Engineer: The target is a DUF7674 domain-containing protein from Deminuibacter soli: MNQYEVPALLADELPAIGAELKMVKSFGNVLGSVRIFTEYTNKMVAIHQLEMVKHCMCLAEQLYVKGNNLTRNAIENVFVYAISSMRCCCSKGEWQHIQSQMPVTLHSLYVQQVLKSGL

The starting design is a 72-residue minibinder: NDEDDIKDELIDILFILFYKKHPDKEVEIEIRLEDGDNIYFVFPRKSNRIIYKIPISLSVKELIKFIKKLLN

A model of the two together, with the target as the first chain:
Amino acid sequence: MNQYEVPALLADELPAIGAELKMVKSFGNVLGSVRIFTEYTNKMVAIHQLEMVKHCMCLAEQLYVKGNNLTRNAIENVFVYAISSMRCCCSKGEWQHIQSQMPVTLHSLYVQQVLKSGL
Amino acid sequence: NDEDDIKDELIDILFILFYKKHPDKEVEIEIRLEDGDNIYFVFPRKSNRIIYKIPISLSVKELIKFIKKLLN
Repeated sequence: MNQYEVPALLADELPAIGAELKMVKSFGNVLGSVRIFTEYTNKMVAIHQLEMVKHCMCLAEQLYVKGNNLTRNAIENVFVYAISSMRCCCSKGEWQHIQSQMPVTLHSLYVQQVLKSGL
Repeated sequence: NDEDDIKDELIDILFILFYKKHPDKEVEIEIRLEDGDNIYFVFPRKSNRIIYKIPISLSVKELIKFIKKLLN
């Protein structure tokens, strides 16, 4: 999956951010696309739209697994980095549920980042 | 305090990782106090049981080491 396919996939799966994604698509701006996607996911956590949060986590996994190095770096450094902040918006039970629904690769990246951050 | 909160988070991560590694099993957690505080994970899969022994008194650093082992 190349840098131009990333915003296309996100716009197809998440119509609510399609207009914003089109504004960055013409330059193959993977980092900008992942930032828009991450902000949307944060909003869905904040309003407790847990089915959409699960969908976003699955999309992030798909981007990481099928993406090139640029896309994998964006998922790690923008999306996964933001997951720790999402915890602050959740009750303990809600956060346990969200973690349990994360795909395996994405959850591994999150855990590695938690361990690295100076626990 | 902050250290207790960090340990609680690491213990939660440990349980979630363990469950993800064994998605088709009933997860049984057996806490055994044996000259110390130990947590045992027991997984009946078919006729075989898998037991993990984790001292509940582990430090944050020791919990991190164990979690890293489960990630691999």

How does it sit?

Analyst: It has no reliable placement, so its contacts are unknown. Every structure and binding effect here is computed, not measured.

Engineer: Should I expect Ile67→Gln/Leu71→Lys, in the binder's second helix, to leave binding intact or change it?

Analyst: Change it for the worse, the prediction says. Placement stays uncertain, but losing two hydrophobic side chains may loosen packing.

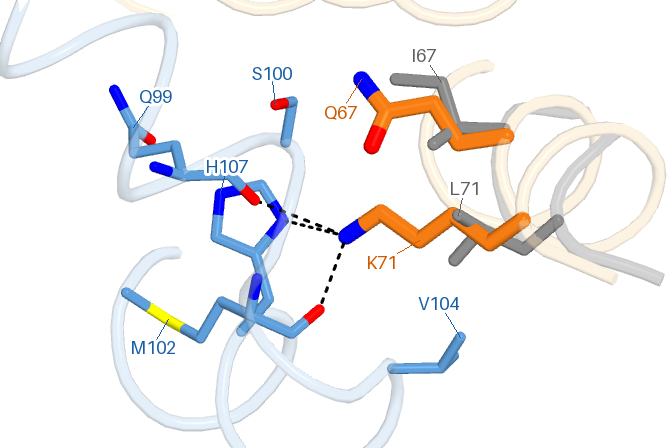
Ile67→Gln/Leu71→Lys near target Gln99 and His107, with the old binder overlaid on the new pose, old side chains gray, new ones orange and target residues blue. Dashes in these pictures mark polar contacts in a single prediction; the text goes by what most predictions agree on, which may be fewer bonds.

Engineer: Summarise the consequence of Leu10→Gln, in the first helix.

Analyst: Reduced predicted binding against the parent, meaning the best design so far. No dependable contacts emerge to explain it.

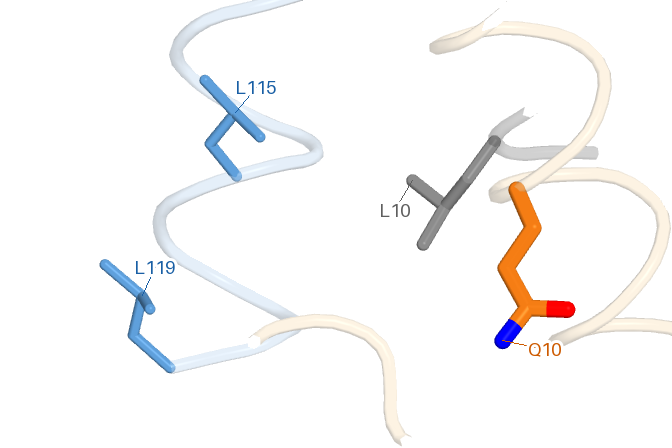
Leu10→Gln with target Leu115 and Leu119.

Engineer: True or false: Glu9→His/Ile13→Leu/Lys20→Arg, all in the first helix, weakens binding.

Analyst: True, it is predicted to weaken. The binder remains unplaced, and no single substitution can be blamed.

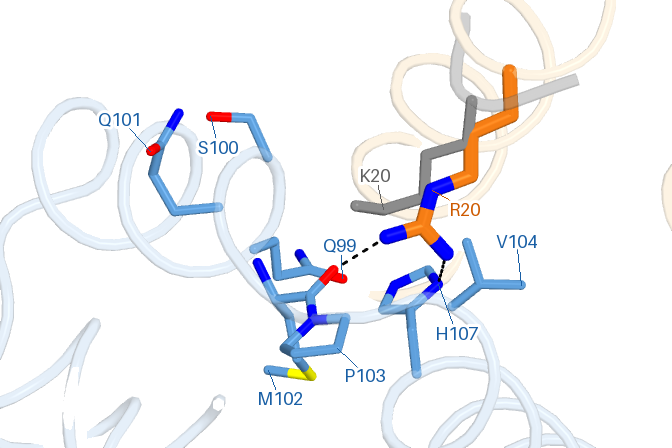
Lys20→Arg with target Gln99, Met102 and His107.

Engineer: Does Ile13→Ala/Leu17→Glu/Ile64→Pro, spanning both helices, change binding?

Analyst: Yes, for the worse, as modelled. No clear interface appears, and proline may disrupt the second helix.

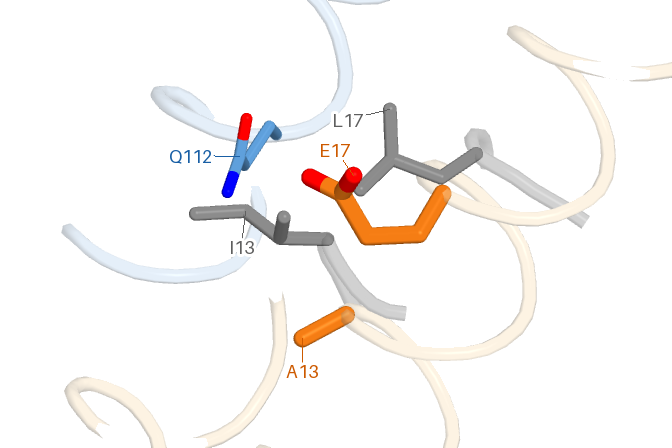
Ile13→Ala/Leu17→Glu near target Gln112, with the old binder overlaid.

Engineer: What follows from Ile6→Val/Ile13→Leu, in the first helix?

Analyst: Essentially unaltered predicted binding, so the parent stays. The pose is still unsettled, and such similar side chains probably change little.

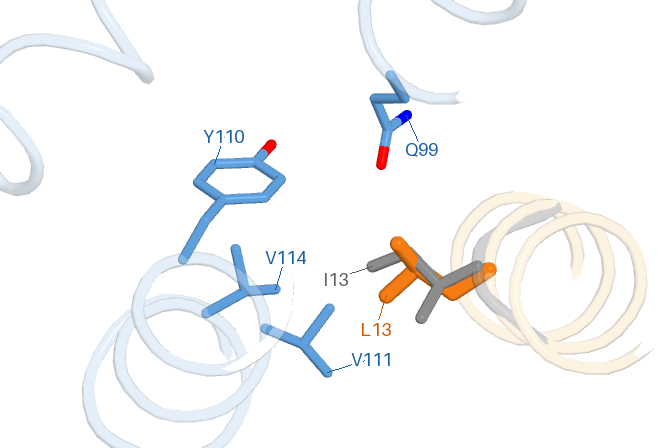
Ile13→Leu with target Tyr110, Val111 and Val114.

Engineer: True or false: Ile6→Arg/Glu26→Leu/Ile64→Lys, affecting both helices and a loop, makes a weaker binder.

Analyst: True, by prediction. The helices gain positive charge and the loop loses an acid, but without a trustworthy pose the cause is unclear.

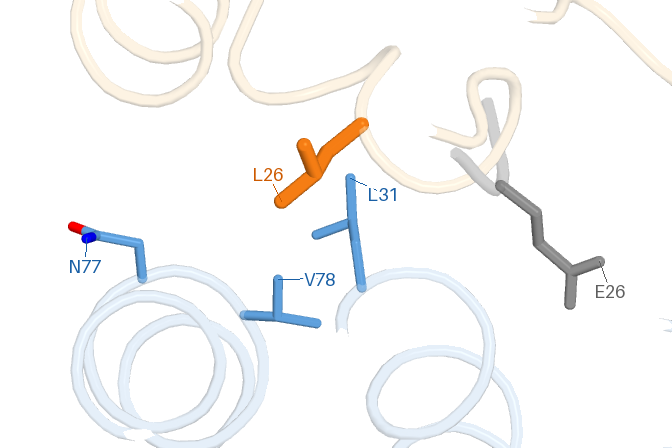
Glu26→Leu near target Leu31, Asn77 and Val78, with the old binder overlaid.

Engineer: Should Ile13→Asp/Leu17→Tyr leave binding intact?

Analyst: No, expect it to worsen. Contacts remain undefined, though aspartate may sit poorly on a hydrophobic stretch of the first helix.

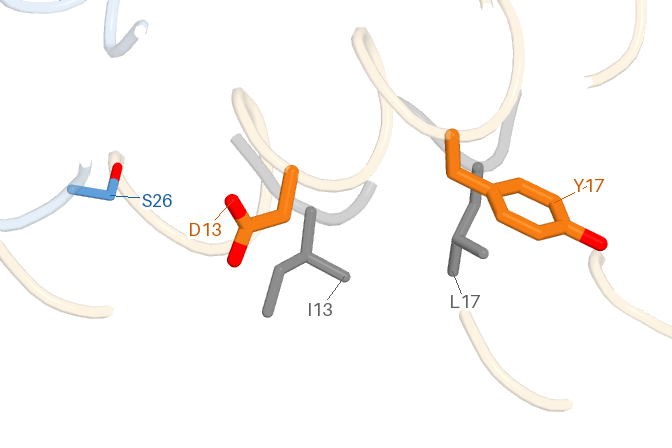
Ile13→Asp/Leu17→Tyr near target Ser26, with the old binder overlaid.

Engineer: Sum up Val60→Ala/Ile64→Leu/Leu71→Gln, along the second helix.

Analyst: Reduced computed binding, again without a settled position. Lost hydrophobic surface is a possible cause.

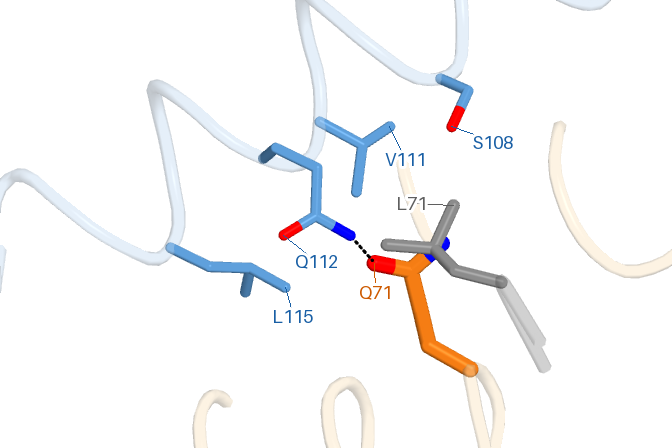
Leu71→Gln with target Ser108, Val111 and Leu115.

Engineer: True or false: Glu9→Trp/Asp12→Tyr weakens binding.

Analyst: True, as modelled. Aromatic rings replace two first-helix acids without anchoring the binder, and the lost charges may matter.

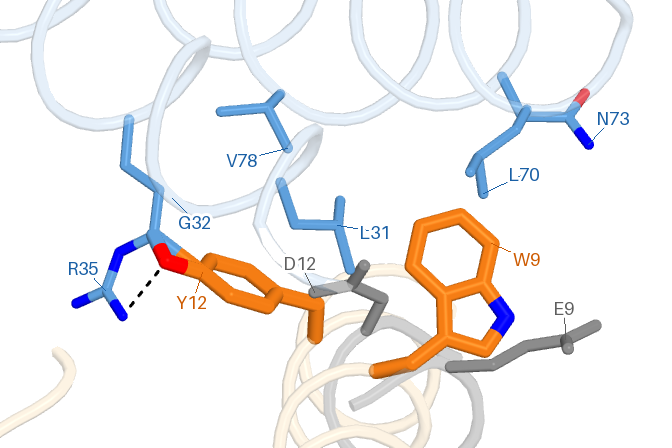
Glu9→Trp/Asp12→Tyr near target Leu31, Arg35 and Asn73, with the old binder overlaid.

Engineer: Would Glu9→Arg/Leu17→Lys/Ile67→Thr, across both helices, preserve binding or change it?

Analyst: The predicted change is for the worse, so the starting design remains the parent. With placement unresolved, either the added positive charge or the lost hydrophobicity could be responsible.

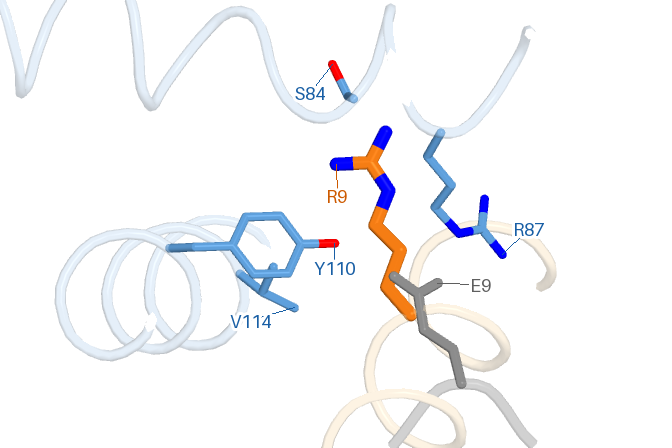
Glu9→Arg with target Ser84, Arg87 and Tyr110.

Engineer: Summarise Ile16→Ser, at a first-helix position with no established contacts.

Analyst: Greatly enhanced predicted binding, and it becomes the parent. The binder now adopts a definite pose with both helices against a mostly helical site. Its Ser16 rests on target Gln99 and hydrogen-bonds to target His107. A small hydroxyl probably fits this polar spot, which the bulkier isoleucine may have crowded.

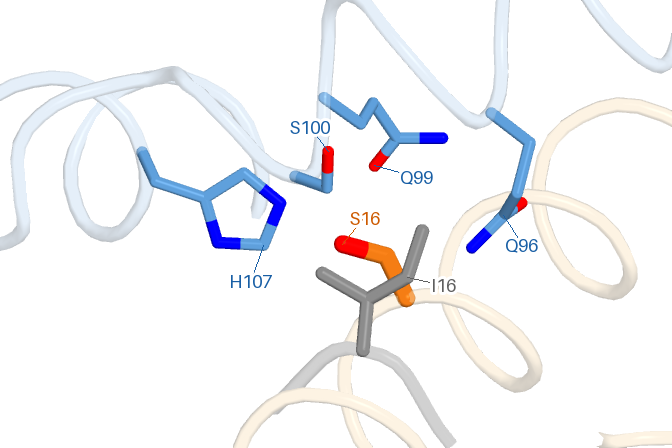
Ile16→Ser with target Gln99 and His107.

Engineer: In Glu9→Asp/Ser16→Ala, that serine changes along with binder Glu9, which hydrogen-bonds to target Ser84 and Tyr110 and touches target Arg87 and Val114. True or false: binding weakens.

Analyst: True, it is predicted to become far weaker, and the defined pose disappears. Aspartate may be too short to reach its partners, and alanine has no hydroxyl. This trial cannot separate the two effects.

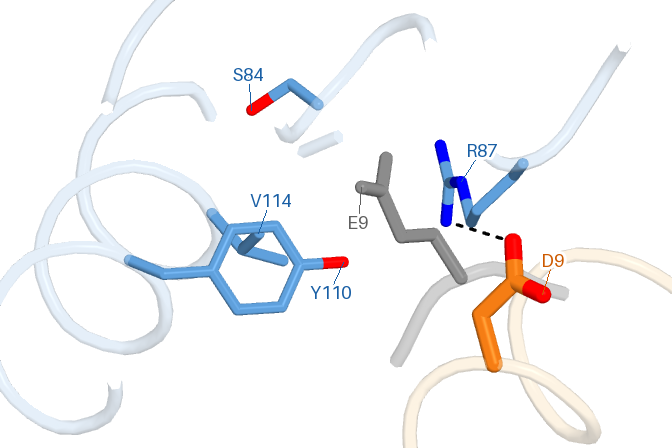
Glu9→Asp with target Ser84, Arg87 and Tyr110.

Engineer: Binder Ile64 lies against target Leu115, Gly118 and Leu119. Should I expect Ile64→Leu to leave binding intact?

Analyst: No, expect it to become much worse. Leucine keeps only target Leu115, and binder Lys68 loses its own contact with that residue. Moving the side chain's branch point apparently spoils the fit against the target's tail, despite similar hydrophobicity.

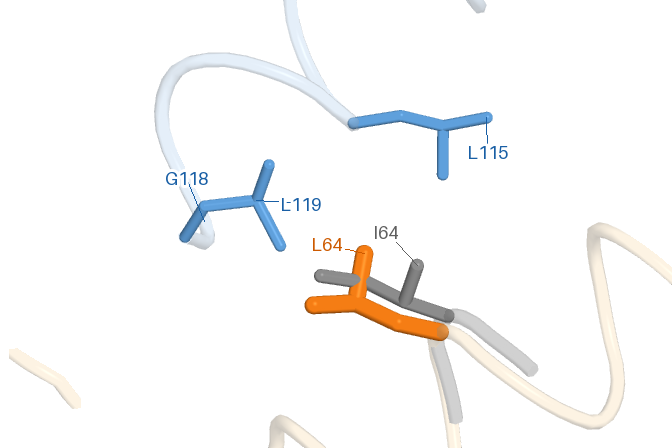
Ile64→Leu with target Leu115, Gly118 and Leu119.

Engineer: Ile6→Met/Lys20→Arg/Ile64→Lys replaces that same isoleucine. Binder Ile6 grazes target Ser117 and Gly118, while binder Lys20 hydrogen-bonds to the target's Met102 backbone and touches its His107. What is the consequence?

Analyst: Enhanced predicted binding, and all three carry forward. Binder Met6 brushes target Val114 and Ser117. Binder Arg20 keeps the lysine's contacts and adds a hydrogen bond to the target's Gln99 backbone. Binder Lys64 touches target Leu115 and hydrogen-bonds to the backbone of target Leu115 and Ser117. Binder Phe15 and Leu17 now meet target Gln96 and His107 respectively, while binder Val60 leaves target Gly118.

Long hydrogen-bond donors reaching backbone carbonyls plausibly help, though no substitution is isolated. Ile64→Lys also appears in an earlier losing combination, so context may matter.

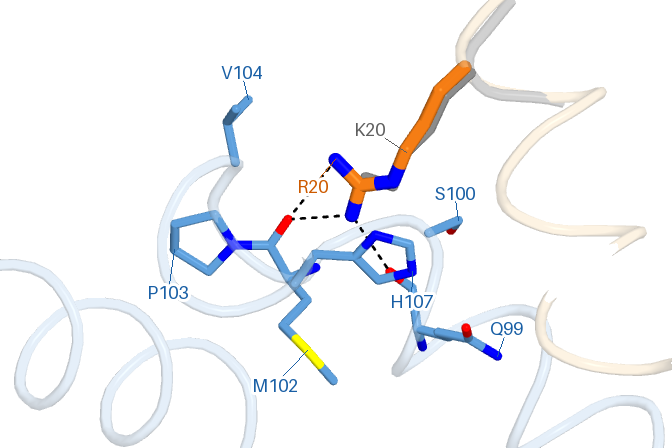
Lys20→Arg with target Gln99, Met102 and His107.

Engineer: Binder Ile31, in a strand, has no stable target contact, and binder Leu71 only skims target Val111, Gln112 and Leu115. True or false: Ile31→Val/Leu71→Met weakens binding.

Analyst: False, it is predicted to bind more strongly and becomes the parent. Binder Met71 settles against target Ser108 and Val111, and binder Ser16 gains a hydrogen bond to target Gln99. Binder Phe15 and Tyr19 lose contact with target Gln96 and Ser100 respectively. Flexible methionine may follow this surface better, although the valine could contribute through the fold.

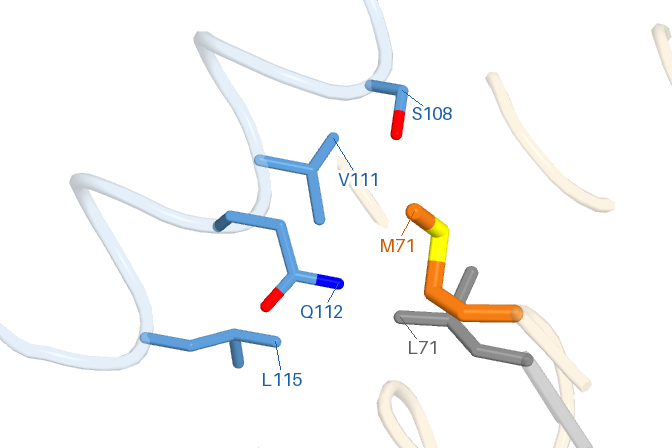
Leu71→Met with target Ser108 and Val111.

Engineer: Binder Glu9 still hydrogen-bonds to target Ser84 and Tyr110, beside target Arg87 and Val114. Should Glu9→Trp leave binding intact or change it?

Analyst: Change it for the worse, by prediction. Tryptophan keeps those neighbours and the bond to target Tyr110, but loses the bond to target Ser84. Binder Asp12 gains hydrogen bonds to target Gln96 and Gln99, while giving up its salt bridge to target Lys92, its contact with target Trp95 and its backbone bond to target Gln99. The large ring probably disturbs a polar network suited to glutamate.

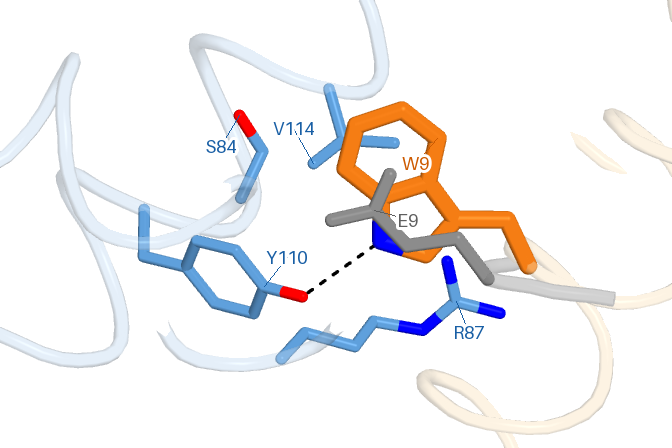
Glu9→Trp with target Ser84, Arg87 and Tyr110.

Engineer: Which design is best overall?

Analyst: The one carrying Ile6→Met/Ile16→Ser/Lys20→Arg/Ile31→Val/Ile64→Lys/Leu71→Met, with a confidently modelled interface and far better predicted binding than the start: NDEDDMKDELIDILFSLFYRKHPDKEVEIEVRLEDGDNIYFVFPRKSNRIIYKIPISLSVKELKKFIKKLMN

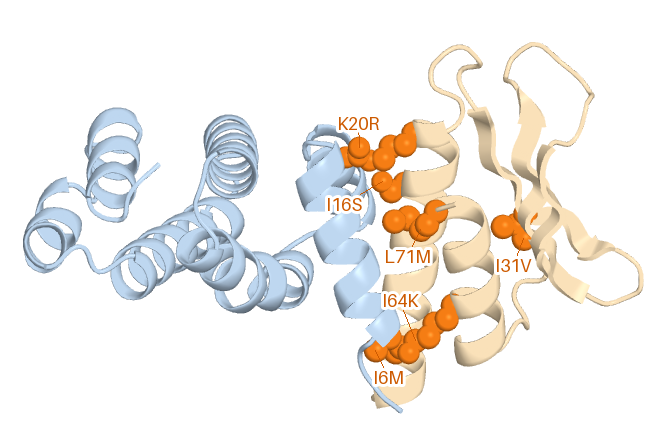
The final complex, with the target pale blue, the binder pale orange and side chains that differ from the start as orange spheres.

Engineer: What does this target want from a binder?

Analyst: The predictions favor a small hydrogen-bonding side chain at binder position 16, facing target Gln99 and His107. Serine there is the only gain traced to a single substitution.

They also favor acids early in the first helix. Binder Glu9 bonds to target Ser84 and Tyr110, while binder Asp8 and Asp12 form salt bridges with target Arg87 and Lys92. Hydrophobic packing comes from binder Ile13 on target Tyr110, Val111 and Val114, binder Leu17 on target His107, binder Ile67 on target Leu115, and binder Met71 on target Ser108 and Val111. Long donors, binder Arg20 and Lys64, reach the target's backbone. Support for these two and for the methionine comes only from combined substitutions.

The predictions argue against isoleucine at binder position 16, leucine at 64 and tryptophan at 9. Less directly, they discourage shortening binder Glu9, removing the hydroxyl of binder Ser16, or putting charges at binder positions 13 and 17.